# Editing a nanobody against a plant GAF domain-containing protein

The starting design was a nanobody (VHH) that lay across several strands and neighbouring loops of a GAF domain-containing protein from Mikania micrantha.

Target sequence, possibly a single domain of the protein: MSIKINNVMRKFNFRGQLGFIQFWEAAPISNDTVHMVVGKQYRLNGDHVGLTNYRTYCLNYDALIVGPDTQVDQMVLAGLAAQTGFAYQGTSNDRDQIMGQLVMPVYTNMRGHQTFLGVIEFVTPSPKATYVDDFEHLKKLLKKENLTTPEDIQE

Starting nanobody: QVQLQESGGGLVQAGGSLRLSCAAAGRTVSDYAMGWFRQAPGKEREFVGTMFSSSGDTYYADSVKGRFIISRDNAKNTVYLQMNSLKPEDTAVYYCAARDPSTFTEGGWDYWGQGTQVTVSS

Computed backbone of the complex, before any changes:
Amino acid sequence: MSIKINNVMRKFNFRGQLGFIQFWEAAPISNDTVHMVVGKQYRLNGDHVGLTNYRTYCLNYDALIVGPDTQVDQMVLAGLAAQTGFAYQGTSNDRDQIMGQLVMPVYTNMRGHQTFLGVIEFVTPSPKATYVDDFEHLKKLLKKENLTTPEDIQE
Amino acid sequence: QVQLQESGGGLVQAGGSLRLSCAAAGRTVSDYAMGWFRQAPGKEREFVGTMFSSSGDTYYADSVKGRFIISRDNAKNTVYLQMNSLKPEDTAVYYCAARDPSTFTEGGWDYWGQGTQVTVSS
């Protein structure tokens, strides 16, 4: 599975955008609760202190615990994607910098059963008006690896 | 596919230490998220801790934080649970589990060992 996710991240085309892409690996604690950590593998395009600071914040996050009643940290939108099962675009905006985010929950589907694998996150140093093109690009890459994500992006 | 075998269980006095081993055959343990679970008589199986495949980071249930340590020896293809400052409440059958995200499973952990009994006496 890490090979499939690494293939998706390696093939992601930044299209000249400054940003980085990373994956939050999920594992279950119980039937309705998972915990997630960011993996060591990621891709960075460009050099921007805001991206480096956010990556460091994610690395220093213990485990992100997500259950049905979890209060979601507004700075770590990956938690909302894990909790709700939807993809989101948004901002992280209560520190030194306002960052843009796209978060996509990732599933495998075997014999009619979906298994939640984690969340792909694309981060840009400034918010974009829309992440639809990035979302569609990643959705196609995921499909090539027999992985799925929801059809639509939320705000 | 991976086959898991726990060992190292036994009887220990409260305050003592014990190290469990989870030997893997077939596949390399570093390819999987590895988990430890336990089940006391008459209770539901409960989560003990995880070592993630993507980072090697560990995470523990609150009841064992600071007392239990998960480690891995890739040369021996073995994951360990070091249990320190043991309490009678730690008495249970301990199971190791592996998560292979490329396969389906109910509950999200794909492969399980047979379990090893740990008994902590007062």

Numbering runs sequentially along each chain and follows no antibody scheme. The binder's CDR2 placed Phe52 over target Glu25, Ala27, His35 and Val37, while its serines 53 to 55 hydrogen-bonded to target Glu25 and Lys40. Binder Thr50, Tyr59 and framework Phe47 gathered around target His35. In CDR3, Arg99 and Trp109 met target Ala27 and Pro28, Pro101 touched target Met1, and Phe104 reached target Met110 and His113.

Each step edited the best design so far, called the reference. All structures and effects described here were predicted computationally, and none was tested at the bench.

## Step 1: Arg99Met

Arg99Met, in CDR3, was predicted to impair binding severely. The arginine had hydrogen-bonded to the backbone of target Ala26 and Phe116 while resting against Ala27 and Pro28. With methionine, the nanobody could not be placed reliably. Methionine keeps much of the length but has no side-chain hydrogen-bond donor, which suggests that the polar tip of arginine mattered.

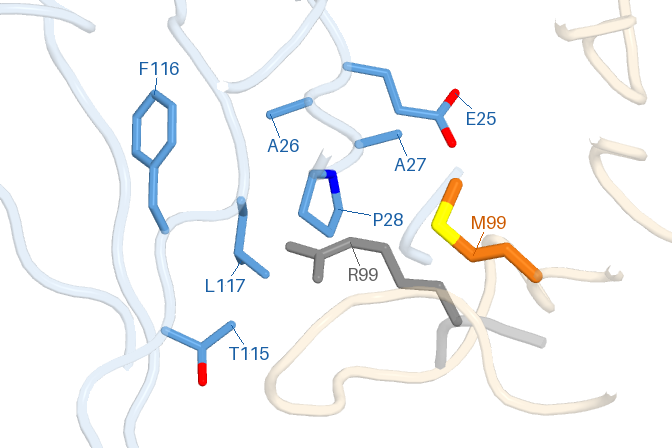
Arg99Met near target Ala26, Pro28 and Phe116, with the old side chain gray, the new one orange and target residues blue. Throughout, dashed lines are the polar contacts of just the one model drawn; some don't hold up in repeat predictions, and the text doesn't count them.

## Step 2: Thr50Arg, Ser54Ala and Tyr59Arg

Together, the CDR2 edits Thr50Arg, Ser54Ala and Tyr59Arg had a strongly negative predicted effect. Binder Thr50 had hydrogen-bonded to target His35, Ser54 to target Glu25 and Lys40, and Tyr59 had leaned on target His35, Ala63 and Ile65. No trustworthy complex emerged. Two arginines may have crowded His35, and alanine lacks the hydroxyl that suited Glu25, but these possibilities could not be separated.

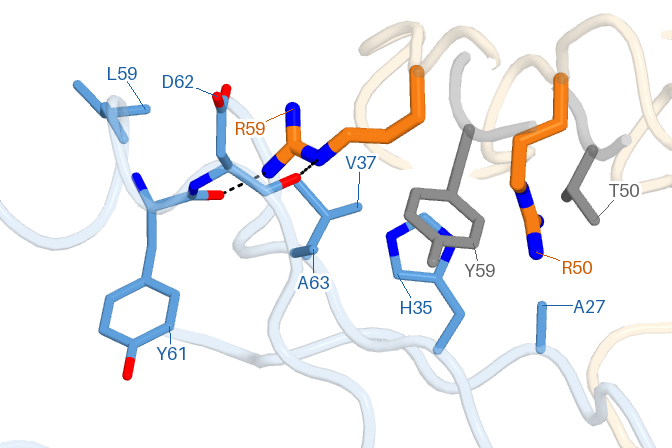
Tyr59Arg and Thr50Arg beside target His35, Val37, Asp62 and Ala63.

## Step 3: Phe52Tyr, Tyr59Lys and Phe104Tyr

Combining Phe52Tyr, Tyr59Lys and Phe104Tyr was predicted to impair binding greatly. The edits added hydroxyls to the binder rings facing target Val37 and Met110, and replaced the ring beside target Ala63 with a flexible, charged chain. The variant's position was uncertain, so its contacts were unknown. Burying polar groups without partners is costly and could have contributed at any of these sites.

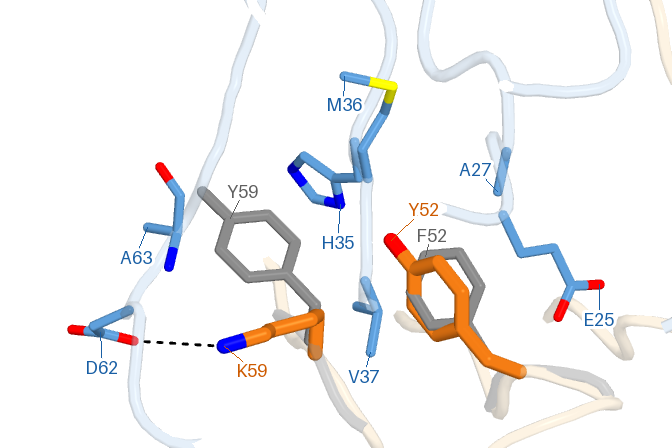
Phe52Tyr and Tyr59Lys with target Glu25, His35, Val37 and Ala63.

## Step 4: Phe52Gly, Ser54His and Trp109Tyr

The predicted effect of Phe52Gly, Ser54His and Trp109Tyr was large and negative. Glycine removed the ring that had covered the target's strands, and histidine put bulk beside target Glu25. Tyrosine replaced an indole that had lain against target Ala27 and Pro28 and hydrogen-bonded to the Pro28 backbone. Any of these changes might explain why no dependable arrangement was found.

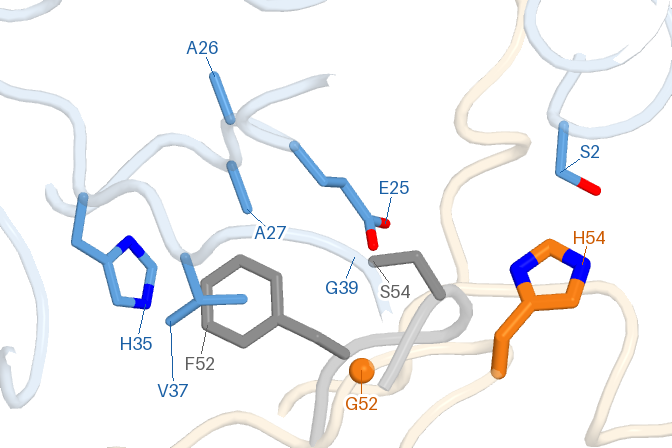
Phe52Gly and Ser54His, overlaid on the earlier design's pose, near target Glu25, Ala27, His35 and Val37.

## Step 5: Phe104Pro

Phe104Pro, in CDR3, was predicted to improve binding greatly. Where phenylalanine had touched target Met110 and His113, proline sat against Thr115 and Leu117. Binder Ser102 gained a hydrogen bond to target Ser2 and contact with Lys4, and binder Ser53 formed a backbone-to-backbone hydrogen bond with target Met1. Binder Phe52 lost its contact with target Ala27.

Proline restricts the backbone, so it may have favored a loop shape that fitted the target's N-terminus while offering a compact nonpolar surface to Leu117. This variant became the reference.

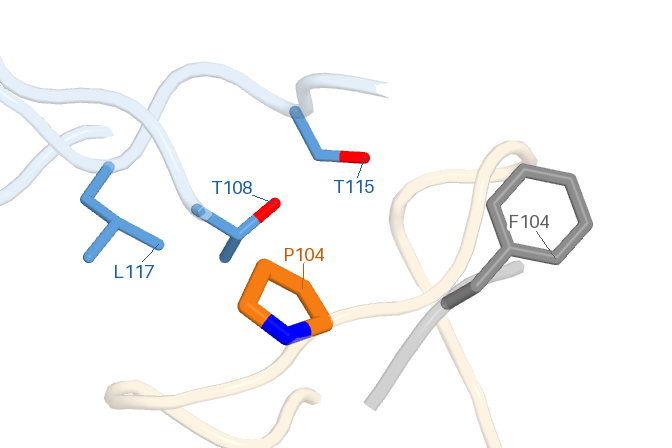
Phe104Pro beside target Thr108, Thr115 and Leu117, with the old binder overlaid on the new pose.

## Step 6: Phe52Tyr

On its own, Phe52Tyr had a strongly negative predicted effect. The reference's phenylalanine had nestled against target Glu25, His35 and Val37, whereas the tyrosine variant had no well-defined placement. Since only a hydroxyl was added, the site probably lacked either room or a polar partner for it. The same difficulty may have contributed in step 3.

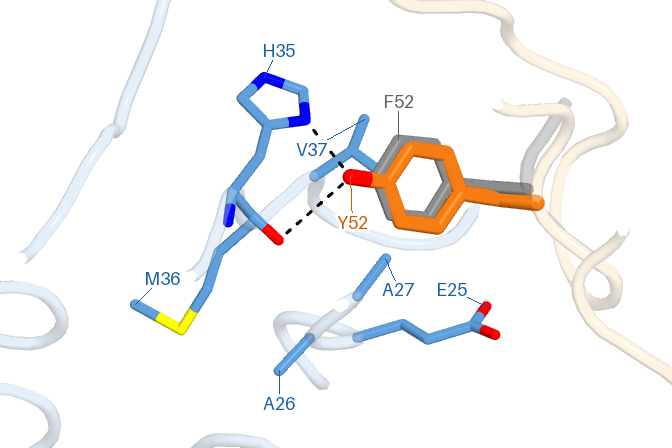
Phe52Tyr among target Glu25, Ala27, His35, Met36 and Val37.

## Step 7: Ser30Gly, Tyr59Lys and Pro104Val

Ser30Gly, Tyr59Lys and Pro104Val were jointly predicted to impair binding by a wide margin. Binder position 30, in CDR1, made no consistent contact in either form. Lys59 kept tyrosine's contact with target His35, reached Val37 and hydrogen-bonded to the Asp62 backbone, but left Ala63 and Ile65. Val104 lay against target Met110 and His113, as the original phenylalanine had.

Elsewhere, binder Thr50 lost its hold on target His35, and the contact with target Ala27 was lost by binder Arg99 but regained by Phe52. Removing the proline was a plausible cause of the decline, though this step did not isolate it.

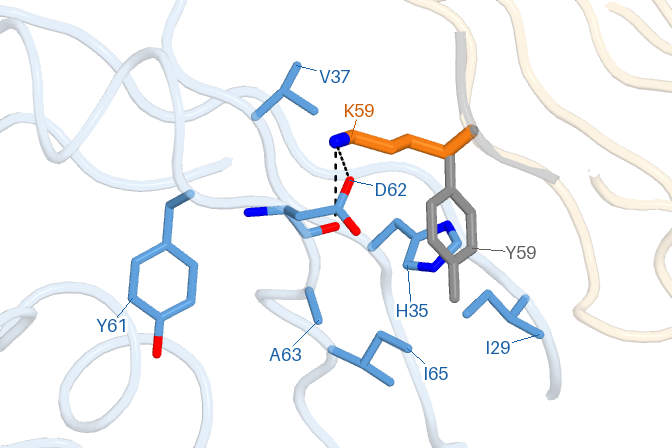
Tyr59Lys with target His35, Val37, Asp62, Ala63 and Ile65.

## Step 8: Pro104Lys

For Pro104Lys, the predicted effect was sharply negative. Lysine gave up proline's contacts with target Thr115 and Leu117 and found no lasting partner. Binder Pro101 took over that patch and left target Ser2, while the backbone hydrogen bonds from binder Ser53 to target Met1 and from binder Ser54 to target Lys40 disappeared. Such spread from one edit suggested that position 104 influenced how both CDR2 and CDR3 were seated.

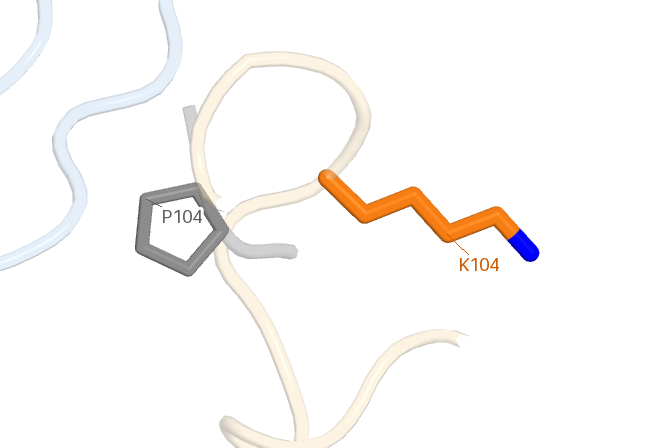
Pro104Lys, with the old binder overlaid on the new pose and no target residue near enough to draw.

## Step 9: Arg99Val, Thr105Gly and Gly108Val

The CDR3 edits Arg99Val, Thr105Gly and Gly108Val were predicted to impair binding severely. Binder Thr105 had only grazed target Thr115, as had Gly108 target Pro28, and the variant yielded no credible complex. Valine cannot reproduce arginine's hydrogen bonds to the target backbone, consistent with step 1. Adding one glycine and removing another could also have altered the loop's shape.

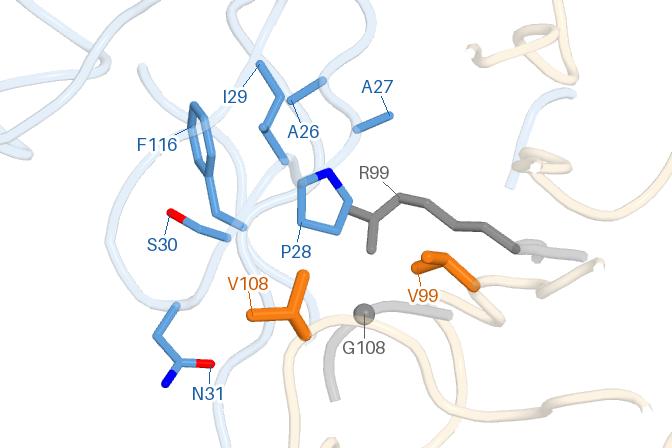
Arg99Val and Gly108Val near target Ala26, Ala27, Pro28 and Phe116.

## Step 10: Ser54Gly, Pro104Phe and Thr105Val

A large negative effect was predicted for Ser54Gly, Pro104Phe and Thr105Val. The edits removed a hydroxyl beside target Glu25, took the proline from target Thr115 and Leu117, and made its marginally contacting neighbour nonpolar. The binder's placement became unreliable. Because the starting design had docked with Phe104, that reversal alone seemed an incomplete explanation.

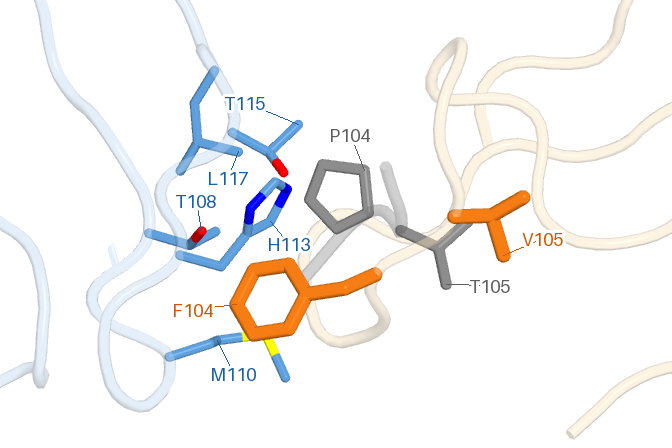
Pro104Phe and Thr105Val, overlaid on the earlier design's pose, with target Met110, His113, Thr115 and Leu117.

## Step 11: Thr58Val, Tyr59Arg and Gly107Glu

Thr58Val, Tyr59Arg and Gly107Glu together had a positive predicted effect. Binder Tyr59 had rested on target His35, Asp62, Ala63 and Ile65. Arginine instead lay along Val37 and hydrogen-bonded to the backbone of Tyr61 and Asp62. Binder positions 58 and 107, previously just brushing the target, made no persistent contact. Binder Phe52 regained target Ala27, and Thr50 lost its packing against target His35 but kept the hydrogen bond.

Arginine's guanidinium group suits exposed backbone carbonyls in a loop, but the gain could not be assigned to one edit. Arg59 had also appeared in step 2, so its context probably mattered. All three edits joined Pro104 in the new reference.

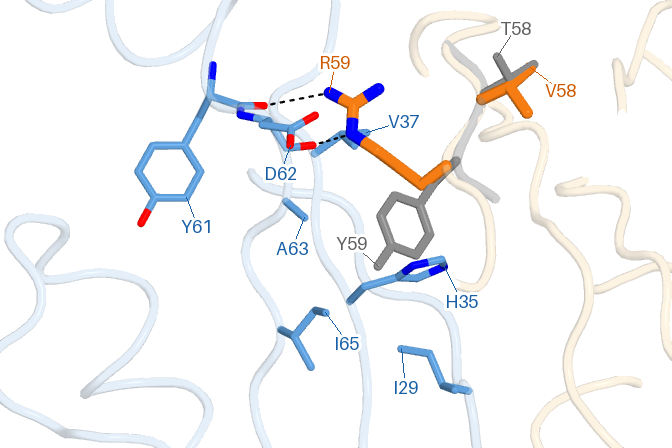
Tyr59Arg and Thr58Val beside target His35, Val37, Tyr61 and Asp62.

## Step 12: Gly108Pro

Gly108Pro, in CDR3, was predicted to impair binding greatly. Proline made fuller contact with target Pro28 than glycine had, and binder Arg59 and Pro104 gained contacts with target His35 and Thr108, respectively. However, binder Ser53 lost its hydrogen bonds to target Met1, and Phe52 no longer touched target Met36. Glycine may have allowed a backbone shape that proline could not adopt, at a cost the added packing did not repay.

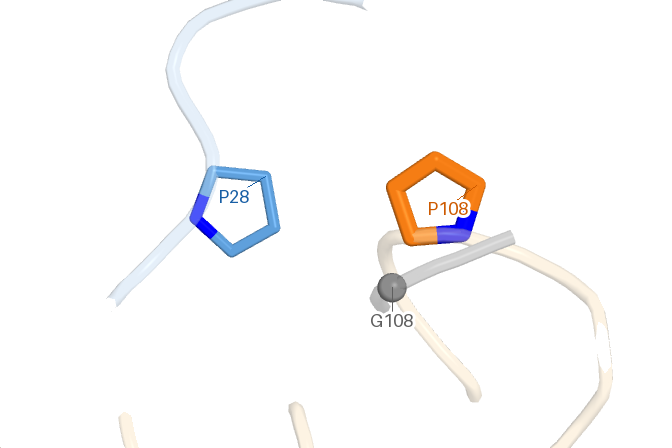
Gly108Pro next to target Pro28.

## Step 13: Ser54His

The predicted effect of Ser54His, in CDR2, was negative. Serine had hydrogen-bonded to target Glu25 through both side chain and backbone, and to the backbone of Lys40. Histidine merely rested on target Met1. Binder Ser55 traded its hydrogen bond to target Lys40 for packing, Thr50 lost its bond to target His35, and Phe52 lost target Met36. The larger ring apparently could not fit into the close polar network that serine occupied.

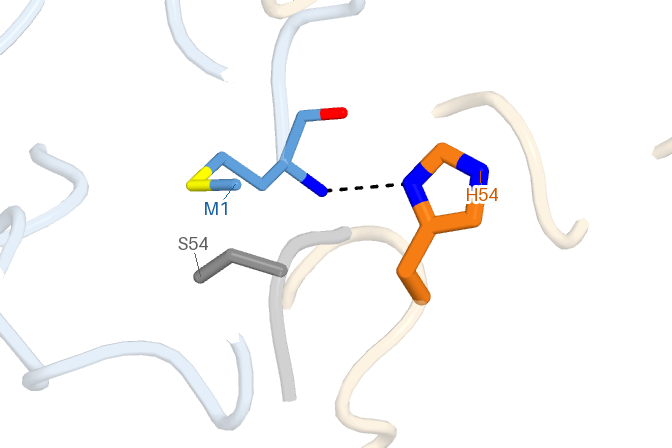
Ser54His near target Met1, with the old binder overlaid on the new pose.

## Step 14: Phe52Leu, Arg59Tyr and Gly108Asn

As a set, Phe52Leu, Arg59Tyr and Gly108Asn were predicted to impair binding severely. Leucine offered less flat surface to the target strands around His35 and Val37, tyrosine removed the arginine that had bonded to target Tyr61 and Asp62, and asparagine added bulk near target Pro28. No convincing binding geometry was obtained. Earlier references had tolerated Tyr59, which cast more suspicion on the other edits without distinguishing them.

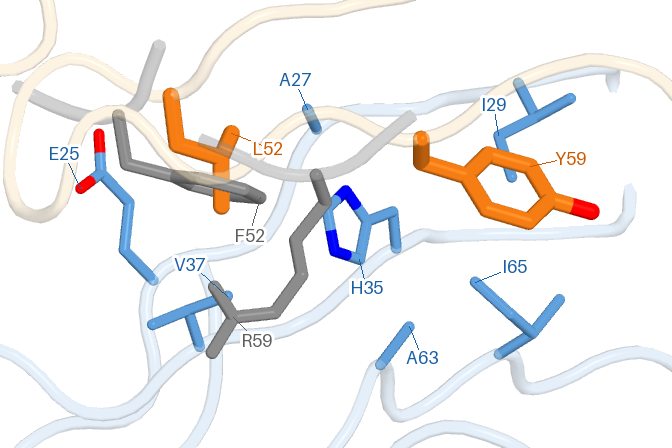
Phe52Leu and Arg59Tyr with target Glu25, His35, Val37 and Ala63.

## Step 15: Ser53Thr

Ser53Thr, in CDR2, was predicted to impair binding. Threonine preserved the hydrogen bonds to target Glu25, but those to the Met1 backbone gave way to simple packing. Binder Phe52 gained contact with target Ala26. The extra methyl group may have prevented the close approach needed to hydrogen-bond with the target's N-terminus.

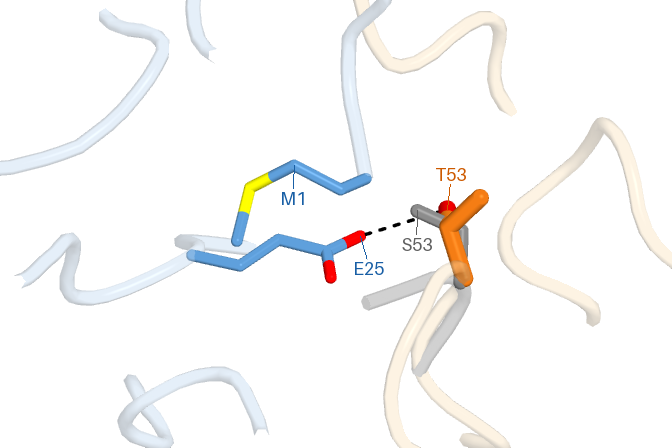
Ser53Thr with target Met1 and Glu25.

## Step 16: Phe52Trp, Arg59Tyr and Arg99Tyr

With Phe52Trp, Arg59Tyr and Arg99Tyr, the predicted effect was strongly negative. Tryptophan enlarged the ring at a site that had not accepted tyrosine. The other edits removed the arginines that had bonded to the target backbone at Tyr61 and Asp62, and at Ala26 and Phe116. The variant could not be positioned with confidence, plausibly through both crowding and lost hydrogen bonds.

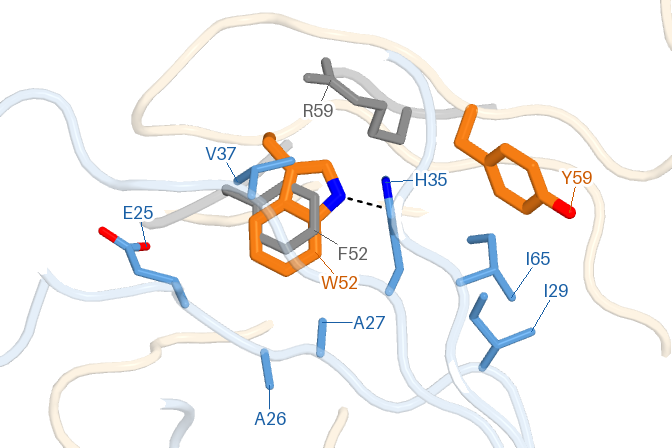
Phe52Trp and Arg59Tyr near target Glu25, Ala27, His35, Val37 and Ile65.

## The best design and what the predictions favored

The best design came from step 11 and carried Thr58Val, Tyr59Arg, Phe104Pro and Gly107Glu. It was predicted to bind far better than the start, with a confidently modelled interface.

Final nanobody: QVQLQESGGGLVQAGGSLRLSCAAAGRTVSDYAMGWFRQAPGKEREFVGTMFSSSGDVRYADSVKGRFIISRDNAKNTVYLQMNSLKPEDTAVYYCAARDPSTPTEEGWDYWGQGTQVTVSS

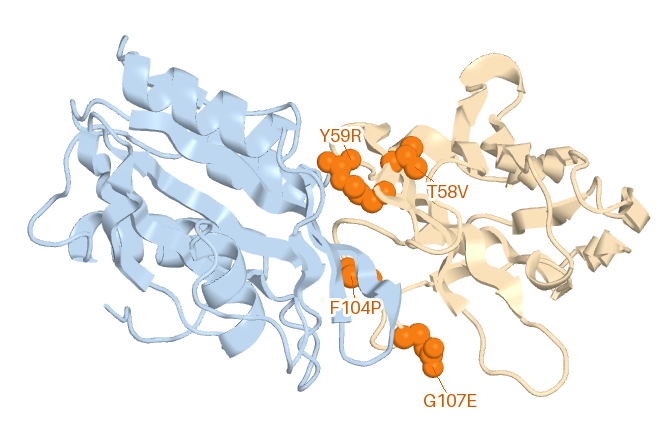
The whole final complex, with the target pale blue, the binder pale orange and side chains that differ from the start as orange spheres.

The predictions favored a binder that covered the target's strands with aromatic rings and hydrogen-bonded to exposed backbone around them. Binder Phe52 lay at the centre, accompanied by Phe47 on target Ile29 and His35 and by Trp109 on target Ala27 and Pro28. Position 99 favored arginine, able to reach the backbone of target Ala26 and Phe116. Small serines suited positions 53 and 54, beside target Met1, Glu25 and Lys40. Proline at 104, against target Thr115 and Leu117, gave the only gain traceable to a single edit, while Arg59 was favored in company with Val58 and Glu107.

The predictions argued against adding a hydroxyl to Phe52, enlarging Ser53 or Ser54, replacing Arg99 or Pro104, and putting proline at 108. Smaller and larger residues at 52 also fared poorly, though only combinations tested them. Extra packing was consistently a poor trade when it came at the expense of CDR2's hydrogen bonds to this target.